The site on hydroxymyristoyl-ACP dehydratase, from Gammaproteobacteria, poses a mixed chemical problem. Nonpolar side chains from a helix, a strand and nearby loops lie among acidic groups and exposed backbone. A binder has to cover the greasy surface without leaving those polar groups stripped of partners.

The target sequence is: MHTHRSPAPMPPIADLLPHNAPMVLVDSIIRWDEQSIHCQSRSHLQRDNPLRDAGMLSVFAGVEYAAQAMAAHARLLLSDTTDARPRKGFIAVASKLAAHVDTLDSIAGSLHIEARMLAHNADSSLYAFTLSTGDQTLLTGQLTAVTISDEGADL

The starting nanobody is: QVQLVESGGGLVQPGGSLRLSCAASGFTSSIALVAWFRQAPGKEREGVSWLFTGGGITTYVDSVKDRFTISRHNANNTVYLQMNMLKPEDTAIYYCAASQASVVFKGADQYAYWGQGTQVTVSS

Predicted structure:
């Protein structure tokens, strides 16, 4: 069994995400451990959300929320080890998506992003994720993080 | 109004080359990812290559790796697909797709922006 960490201060999520990433969409980390992370956000309510098009925010924008949660989790795992080497970035590849709504526009409450690592090796990690609001599931799927090399990532 | 316009398709012999272009206009926010998809007769539309506009990272499906190169001309918002060593199985309608998200979707259903397609025929 795996226990949750008891962090004294939680770093701002923007500090955990890549410097050149798109606008930070996830607001904060609620909890994490060695296998999972739970984040929340209200950025879907912002008119200037960068994933909004013609006033509409697709439910598949939720995949970017999940990718940011996964990136933050990977960063937290590194800071908890003795590995001082700079980490290369990664490419996120989505799979097994199941949408339960078409858009996030009618969602008035906070978004919750839960991601759990299912498998990993030296070059990649596989996460399952759920995007939800209250008791309502909005989107589920998987994300594969593939380490960037000088020649790009293999798919 | 968002537009993607492909060009550069045609008829070519096996072993030949073609260069496809995808010109993008009308976006109000940055495009994070441009992709090429293709659809062969009787098959579903499948992803071929992806370019992340931030940083220029590229990736490819195995079947075209080392033969196809995706690239971008920053000055005119044009993305290219250089296709070398073409084979009959590369025959398809090629589509440009774009996303404001920085995540690769291998399936077509998650892309909102598409061009009209350009035919590539590889025949002896």
């Amino acid at each position: 069994m795996h226990t949750h960490r008891s962090p004294a201060p939680m770093p701002p999520i923007a500090d955990l995400l890549p410097h050149n990433a798109p606008m930070v969409l996830v607001d904060s980390i609620i909890r994490w451990d060695e296998q999972s992370i739970h984040c929340q956000s209200r950025s879907h309510l912002q008119r200037d959300n960068p994933l909004r098009d013609a006033g509409m925010l697709s439910v598949f924008a939720g995949v970017e929320y999940a990718a940011q949660a996964m990136a933050a989790h990977a960063r937290l795992l590194l800071s908890d080890t003795t590995d001082a080497r700079p980490r290369k970035g990664f490419i996120a590849v989505a799979s097994k998506l199941a949408a339960h709504v078409d858009t996030l526009d009618s969602i008035a409450g906070s978004l919750h992003i839960e991601a759990r690592m299912l498998a990993h090796n030296a070059d990649s990690s596989l996460y399952a994720f759920t995007l939800s609001t209250g008791d309502q599931t909005l989107l589920t799927g998987q994300l594969t993080a593939v380490t960037i090399s000088d020649e790009g990532a293999d798919l | 109004q968002v537009q993607l316009v492909e060009s550069g398709g045609g008829l070519v012999q096996p072993g030949g080359s073609l260069r496809l272009s995808c010109a993008a206009s009308g976006f109000t926010s940055s495009i994070a990812l441009v992709a090429w998809f293709r659809q062969a007769p009787g098959k579903e539309r499948e992803g071929v290559s992806w370019l992340f506009t931030g940083g220029g990272i590229t990736t490819y499906v195995d079947s075209v790796k080392d033969r196809f190169t995706i690239s971008r001309h920053n000055a005119n918002n044009t993305v290219y697909l250089q296709m070398n060593m073409l084979k009959p199985e590369d025959t398809a309608i090629y589509y440009c797709a774009a996303s404001q998200a920085s995540v690769v979707f291998k399936g077509a259903d998650q892309y909102a922006y598409w061009g009209q397609g350009t035919q590539v025929t590889v025949s002896s």

Numbering runs sequentially along each chain, with no antibody scheme. All structures here, and all verdicts on whether binding rises, falls or holds, come from computation rather than measurement. Each step mutates the nanobody and is compared with the parent, the best design so far.

The first step is Ile57Leu in CDR2, where isoleucine rests against the target's Ile91 and Ile148. The variant ranks about the same, so the parent stays. Leucine keeps Ile148 but loses Ile91. Elsewhere, the binder's Gln100 settles onto the target's Leu51, while its Asp62 nears the like-charged target Asp154, so small gains and losses may cancel.

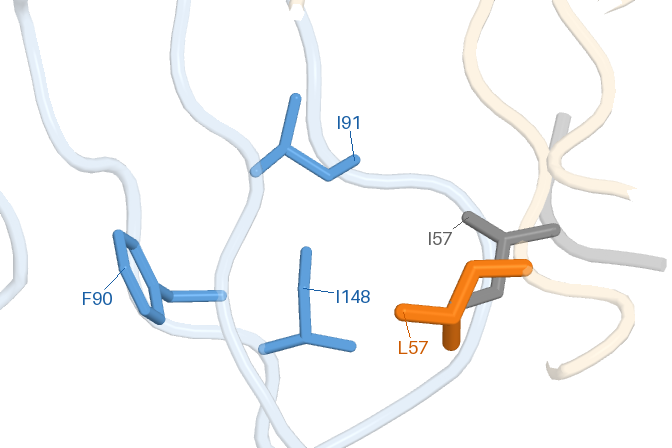
Ile57Leu near the target's Phe90, Ile91 and Ile148, with the old side chain gray, the new one orange and target residues blue. Dashes in these pictures mark polar contacts in a single prediction; a bond that most other predictions lack is treated as absent in the text.

Gln100Leu and Lys106Glu come together in CDR3. The glutamine only grazes the target's Pro50, Leu51 and Arg52, and the lysine lies against its Val93. Computed binding goes up, and this design becomes the parent. Leu100 packs against Leu51, while Glu106 touches the target's Ser95 and forms a backbone-to-backbone hydrogen bond with its Ala94. Either the nonpolar match or the added strand pairing could be responsible.

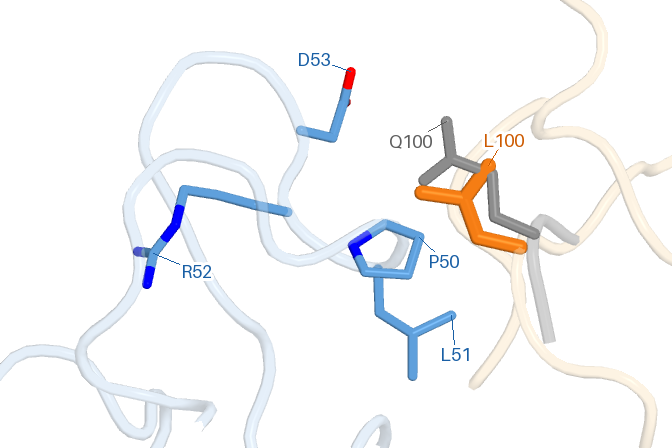
Gln100Leu beside the target's Pro50, Leu51, Arg52 and Asp53.

Ala101Val alters a CDR3 residue that lightly touches the target's Leu51 and Glu64. It ranks better and is carried forward. Valine's contacts are still light, but they extend to the target's Phe60 and Ala61, which suggests that it fills space alanine leaves open.

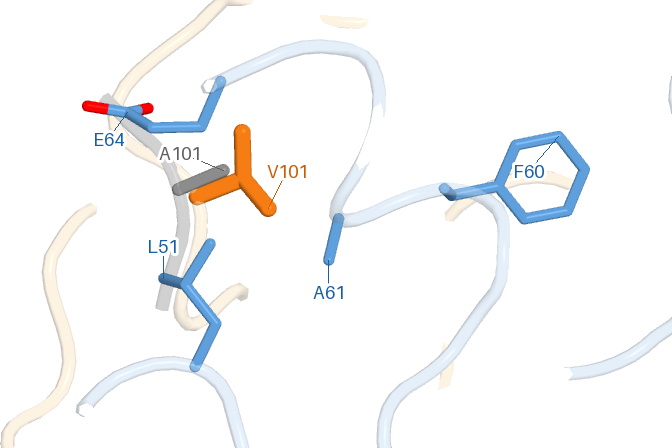
Ala101Val among the target's Leu51, Phe60, Ala61 and Glu64.

Val101Pro replaces that same valine, with its glancing contacts to Leu51, Phe60, Ala61 and Glu64. Computed binding drops steeply, and valine stays. No reliable pose emerges. Proline removes a backbone NH and restricts the chain, which may distort the loop just before the binder's Ser102, a hydrogen-bond partner of the target's Glu64.

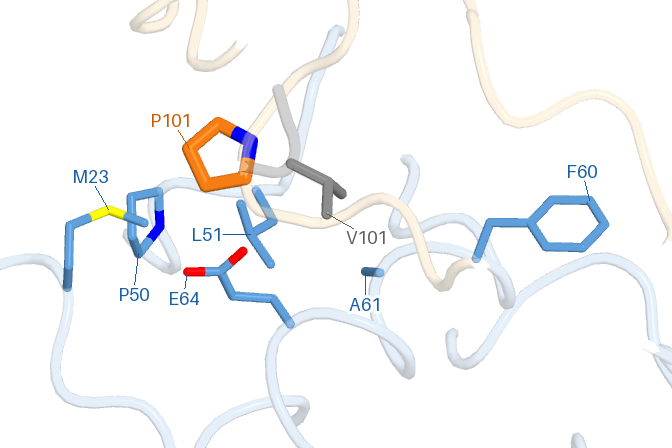
Val101Pro laid onto the parent's pose, near the target's Leu51, Phe60, Ala61 and Glu64.

Phe105Leu changes a CDR3 ring that lies against the target's Val63, Ala94 and Leu97. The design ranks better and takes over as parent. Leucine retains only Val63, but the binder's Val101 now packs there too, while its Thr59 loses contact with the target's Ile91. The smaller side chain perhaps lets the loop sit more snugly on the helix.

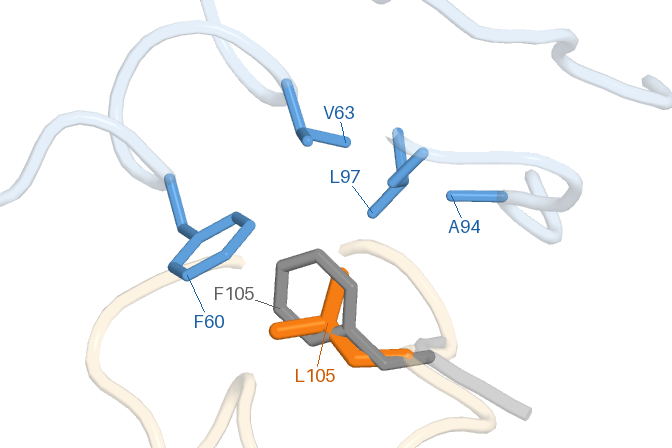
Phe105Leu with the target's Phe60, Val63, Ala94 and Leu97.

The next step pairs Val103Phe with Gln110Trp, both in CDR3. The valine nestles among the target's Val63, Ala92, Val93 and Ala94, and the glutamine covers its Phe60 and Leu97. The pair ranks far worse and is dropped. The complex cannot be placed with confidence. A ring may not fit between helix and strand at 103, though the tryptophan could also be at fault.

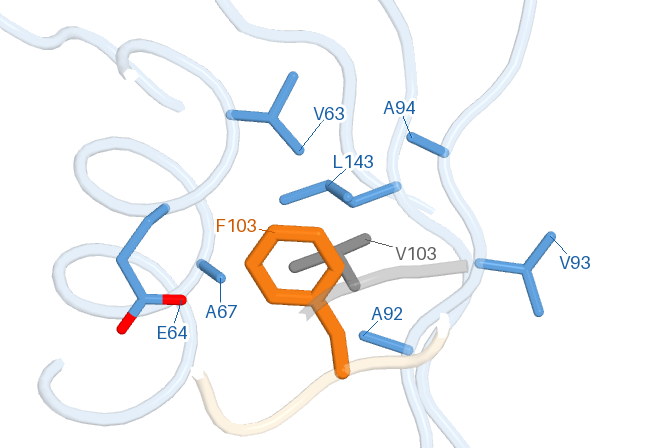
Val103Phe amid the target's Val63, Glu64, Ala67, Ala92, Val93, Ala94 and Leu143.

In CDR2, Phe52Ile accompanies Thr59Phe. The original phenylalanine packs against the target's Ile91, while the threonine touches its Leu155 and hydrogen-bonds to that residue's backbone. Computed binding holds level, and the parent remains. Ile52 only brushes Ile91, but Phe59 now covers Ile91 and Val93, so one ring may be standing in for the other.

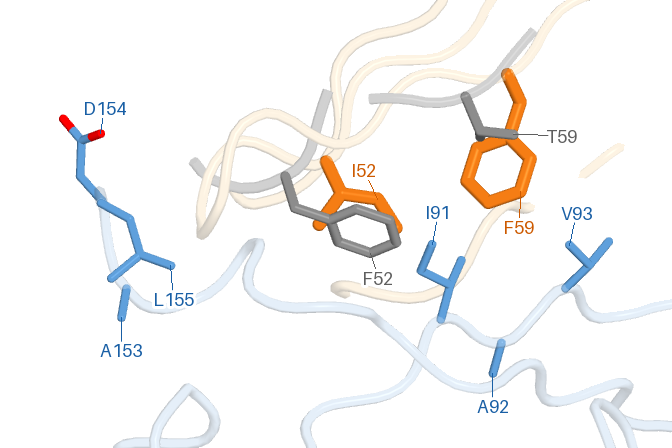
Thr59Phe and Phe52Ile near the target's Ile91, Val93, Asp154 and Leu155.

Gly54Arg adds a side chain at a CDR2 position with no stable target contact. The ranking hardly moves, and glycine is kept. Arginine reaches the target's Asn20, lying against it and hydrogen-bonding to its backbone. Holding a long, flexible side chain in place may cost as much as this contact returns.

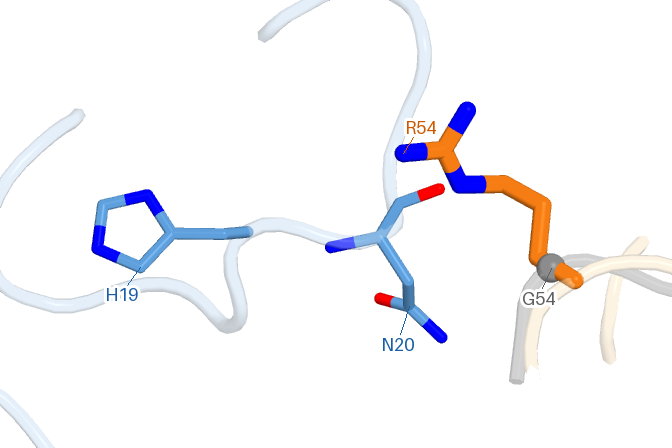
Gly54Arg beside the target's His19 and Asn20.

Tyr113Phe removes the hydroxyl from a CDR3 tyrosine that both packs against and hydrogen-bonds to the target's Asp53. Computed binding is essentially unchanged, so the parent stands. The ring still touches Asp53, and the lost bond seems to be worth little, perhaps because water serves the aspartate equally well.

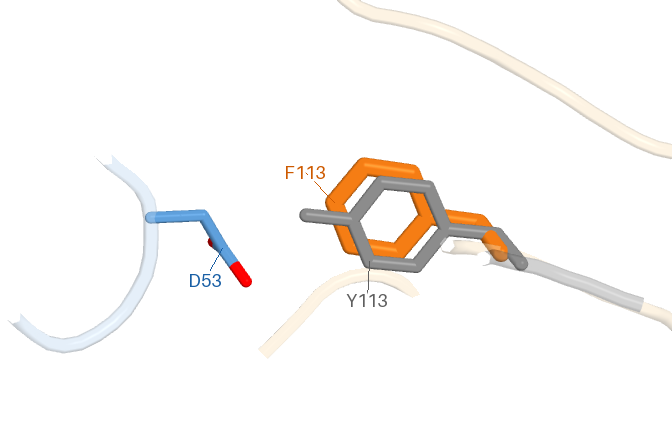
Tyr113Phe next to the target's Asp53.

Thr58Ala trims a CDR2 residue that just brushes the target's Ala153. It ranks level with the parent and is not adopted. Alanine makes no lasting contact, and the original touch is probably too slight to matter.

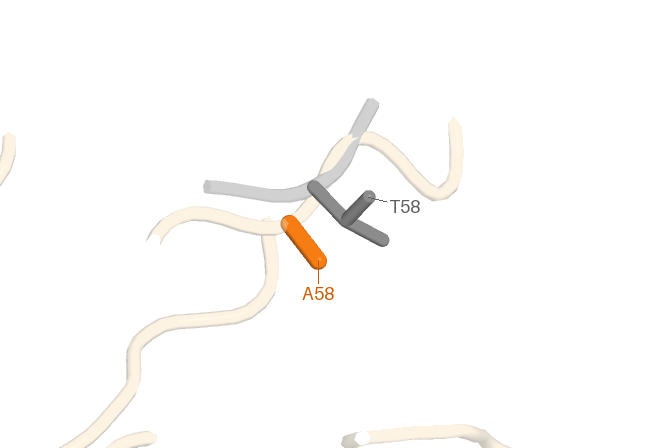
Thr58Ala, with no target residue close enough to be drawn.

Asp109Ile replaces a CDR3 aspartate that makes only faint contact with the target's Phe60. Computed binding falls sharply, and the aspartate stays. Isoleucine finds no steady partner, the pose shifts, and the binder's Gln110 comes off the target's Leu97. So faint an original contact does not explain the drop, and the aspartate may instead help shape the loop.

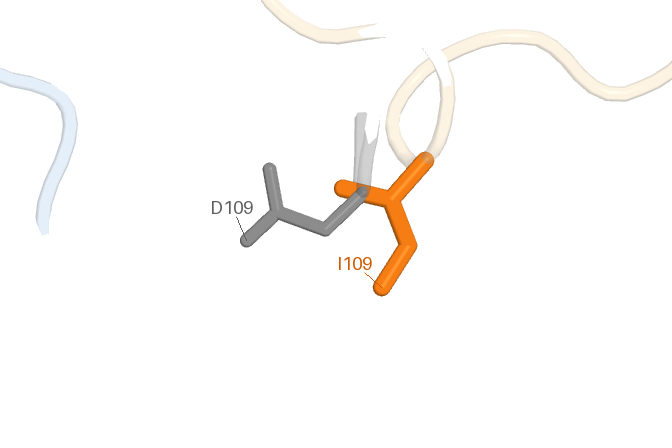
Asp109Ile, with no target residue near enough to appear.

Gln110Glu puts a charge on the residue covering the target's Phe60 and Leu97. The two designs rank alike, and glutamine is retained. Glutamate keeps both contacts, suggesting that the shared length and shape matter more here than the amide.

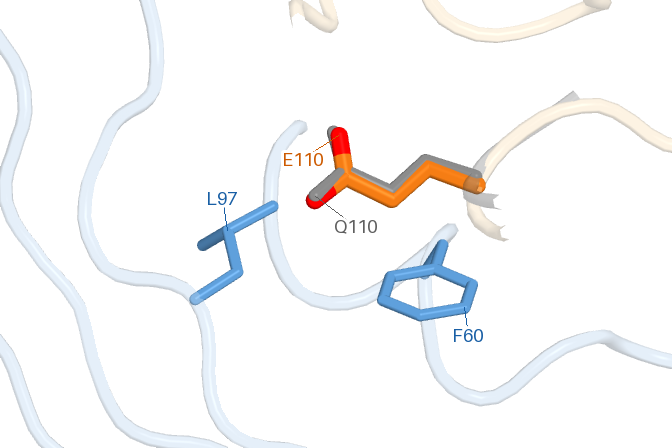
Gln110Glu against the target's Phe60 and Leu97.

Leu105Met and Gln110Asp are made together, where leucine touches the target's Val63 and glutamine its Phe60 and Leu97. This variant ranks far below the parent and is set aside. Met105 trades Val63 for Leu97, while Asp110 keeps both contacts. The binder's Ser29 gains a hydrogen bond to the backbone of the target's Arg52, and its Val101 packs against the target's Glu64. Losing Val63, or holding a carboxylate closer to nonpolar surface on a shorter side chain, could each explain the result.

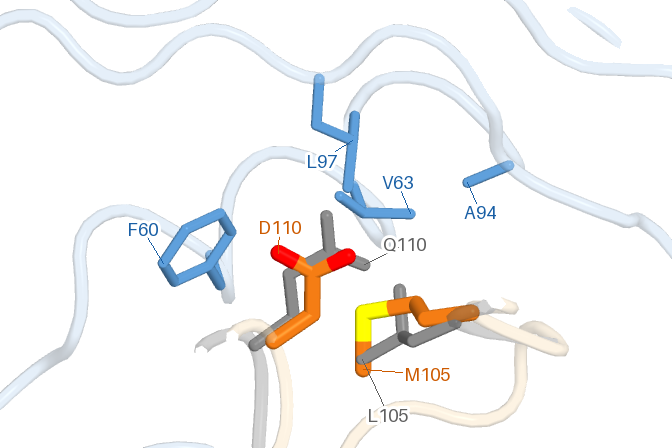
Leu105Met and Gln110Asp with the target's Phe60, Val63, Ala94 and Leu97.

Phe52Leu with Tyr113Trp changes the ring on the target's Ile91 and the ring that packs and hydrogen-bonds at its Asp53. Computed binding stays about where it is, as does the parent. Leu52 has no stable contact, and Trp113 touches Asp53 without the hydrogen bond. Both positions appear tolerant, although opposing effects could be hidden.

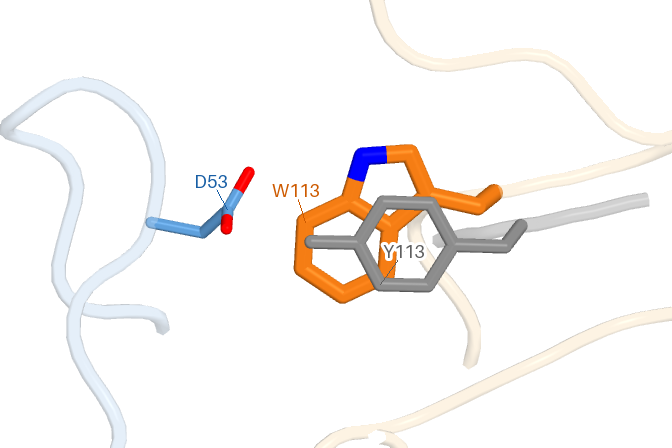
Tyr113Trp beside the target's Asp53.

Phe27Thr falls in CDR1, at a residue without any steady hold on the target. It ranks much the same and is not kept. Threonine makes no lasting contact either. The binder's Tyr113 stops packing against the target's Asp53, again suggesting that this contact contributes little.

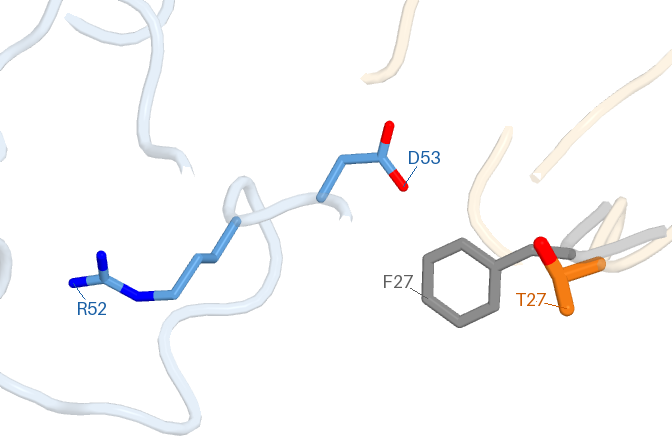
Phe27Thr with the target's Arg52 and Asp53.

Phe52Val is combined with Val104Tyr. The phenylalanine sits on the target's Ile91, while the CDR3 valine packs against its Val93 and pairs backbone to backbone with its Ala92 and Ala94. Computed binding goes down a long way, and neither mutation is kept. Val52 loses contact, whereas Tyr104 preserves the pairing and spreads over Ile91, Val93 and Leu155. These contacts do not account for the loss. Since other replacements at 52 are tolerated, tyrosine's bulk is the likelier cause, but it is not tested alone.

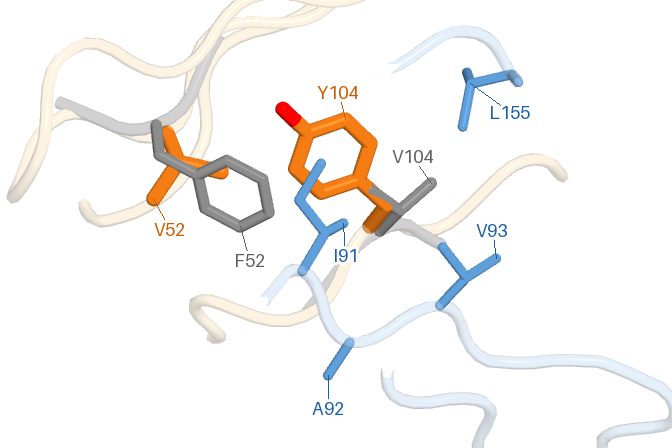
Val104Tyr and Phe52Val near the target's Ile91, Ala92, Val93 and Leu155.

Val104Ala shortens that same valine, which rests on Val93 and pairs with the Ala92 and Ala94 backbone. The design ranks far worse, leaving the parent in place. It yields no dependable pose. Alanine offers less packing surface and favors an extended backbone less than valine does, so the strand pairing may lose its support.

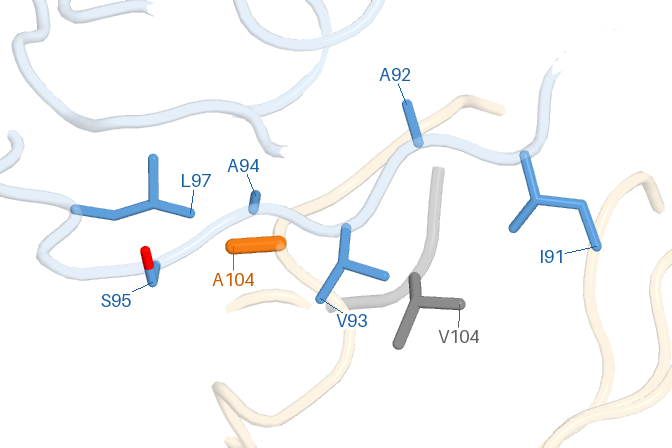
Val104Ala laid onto the parent's pose, along the target's strand from Ile91 to Ser95 and near Leu97.

The best design overall carries Gln100Leu, Ala101Val, Phe105Leu and Lys106Glu, all in CDR3. It ranks far better than the start, and its predicted interface is confident.

Its sequence is: QVQLVESGGGLVQPGGSLRLSCAASGFTSSIALVAWFRQAPGKEREGVSWLFTGGGITTYVDSVKDRFTISRHNANNTVYLQMNMLKPEDTAIYYCAASLVSVVLEGADQYAYWGQGTQVTVSS

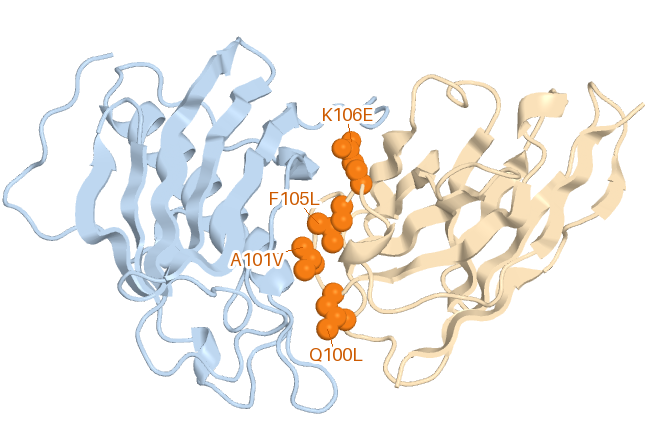
The final complex, with the target pale blue, the binder pale orange and side chains that differ from the start as orange spheres.

The predictions favor a CDR3 that pairs with the target's strand and presses modest aliphatic side chains against its helix. Binder Val104 supplies the backbone pairing with Ala92 and Ala94, Val103 sits between that strand and Val63, and Ser102 hydrogen-bonds to Glu64. Valine at 101 and leucine at 105 suit the surface around Val63. Leu100, on the target's Leu51, and Glu106, on its Val93 in the final model, are supported only as a pair. Aspartate is worth keeping at 109, and either glutamine or glutamate serves at 110, over the target's Phe60 and Leu97.

The periphery looks more forgiving. CDR2 covers the target's Ile91, Ile148 and Leu155, framework Lys65 forms a salt bridge with its Asp154, and any of the aromatic rings tried at 113 can lie on its Asp53. The predictions argue against proline at 101, alanine at 104 and isoleucine at 109. They also urge caution with aromatics at 103 or 104, methionine at 105, and tryptophan or aspartate at 110, though each of those is seen only alongside another mutation. At this site, computed binding appears to reward a well-fitted loop more than added bulk.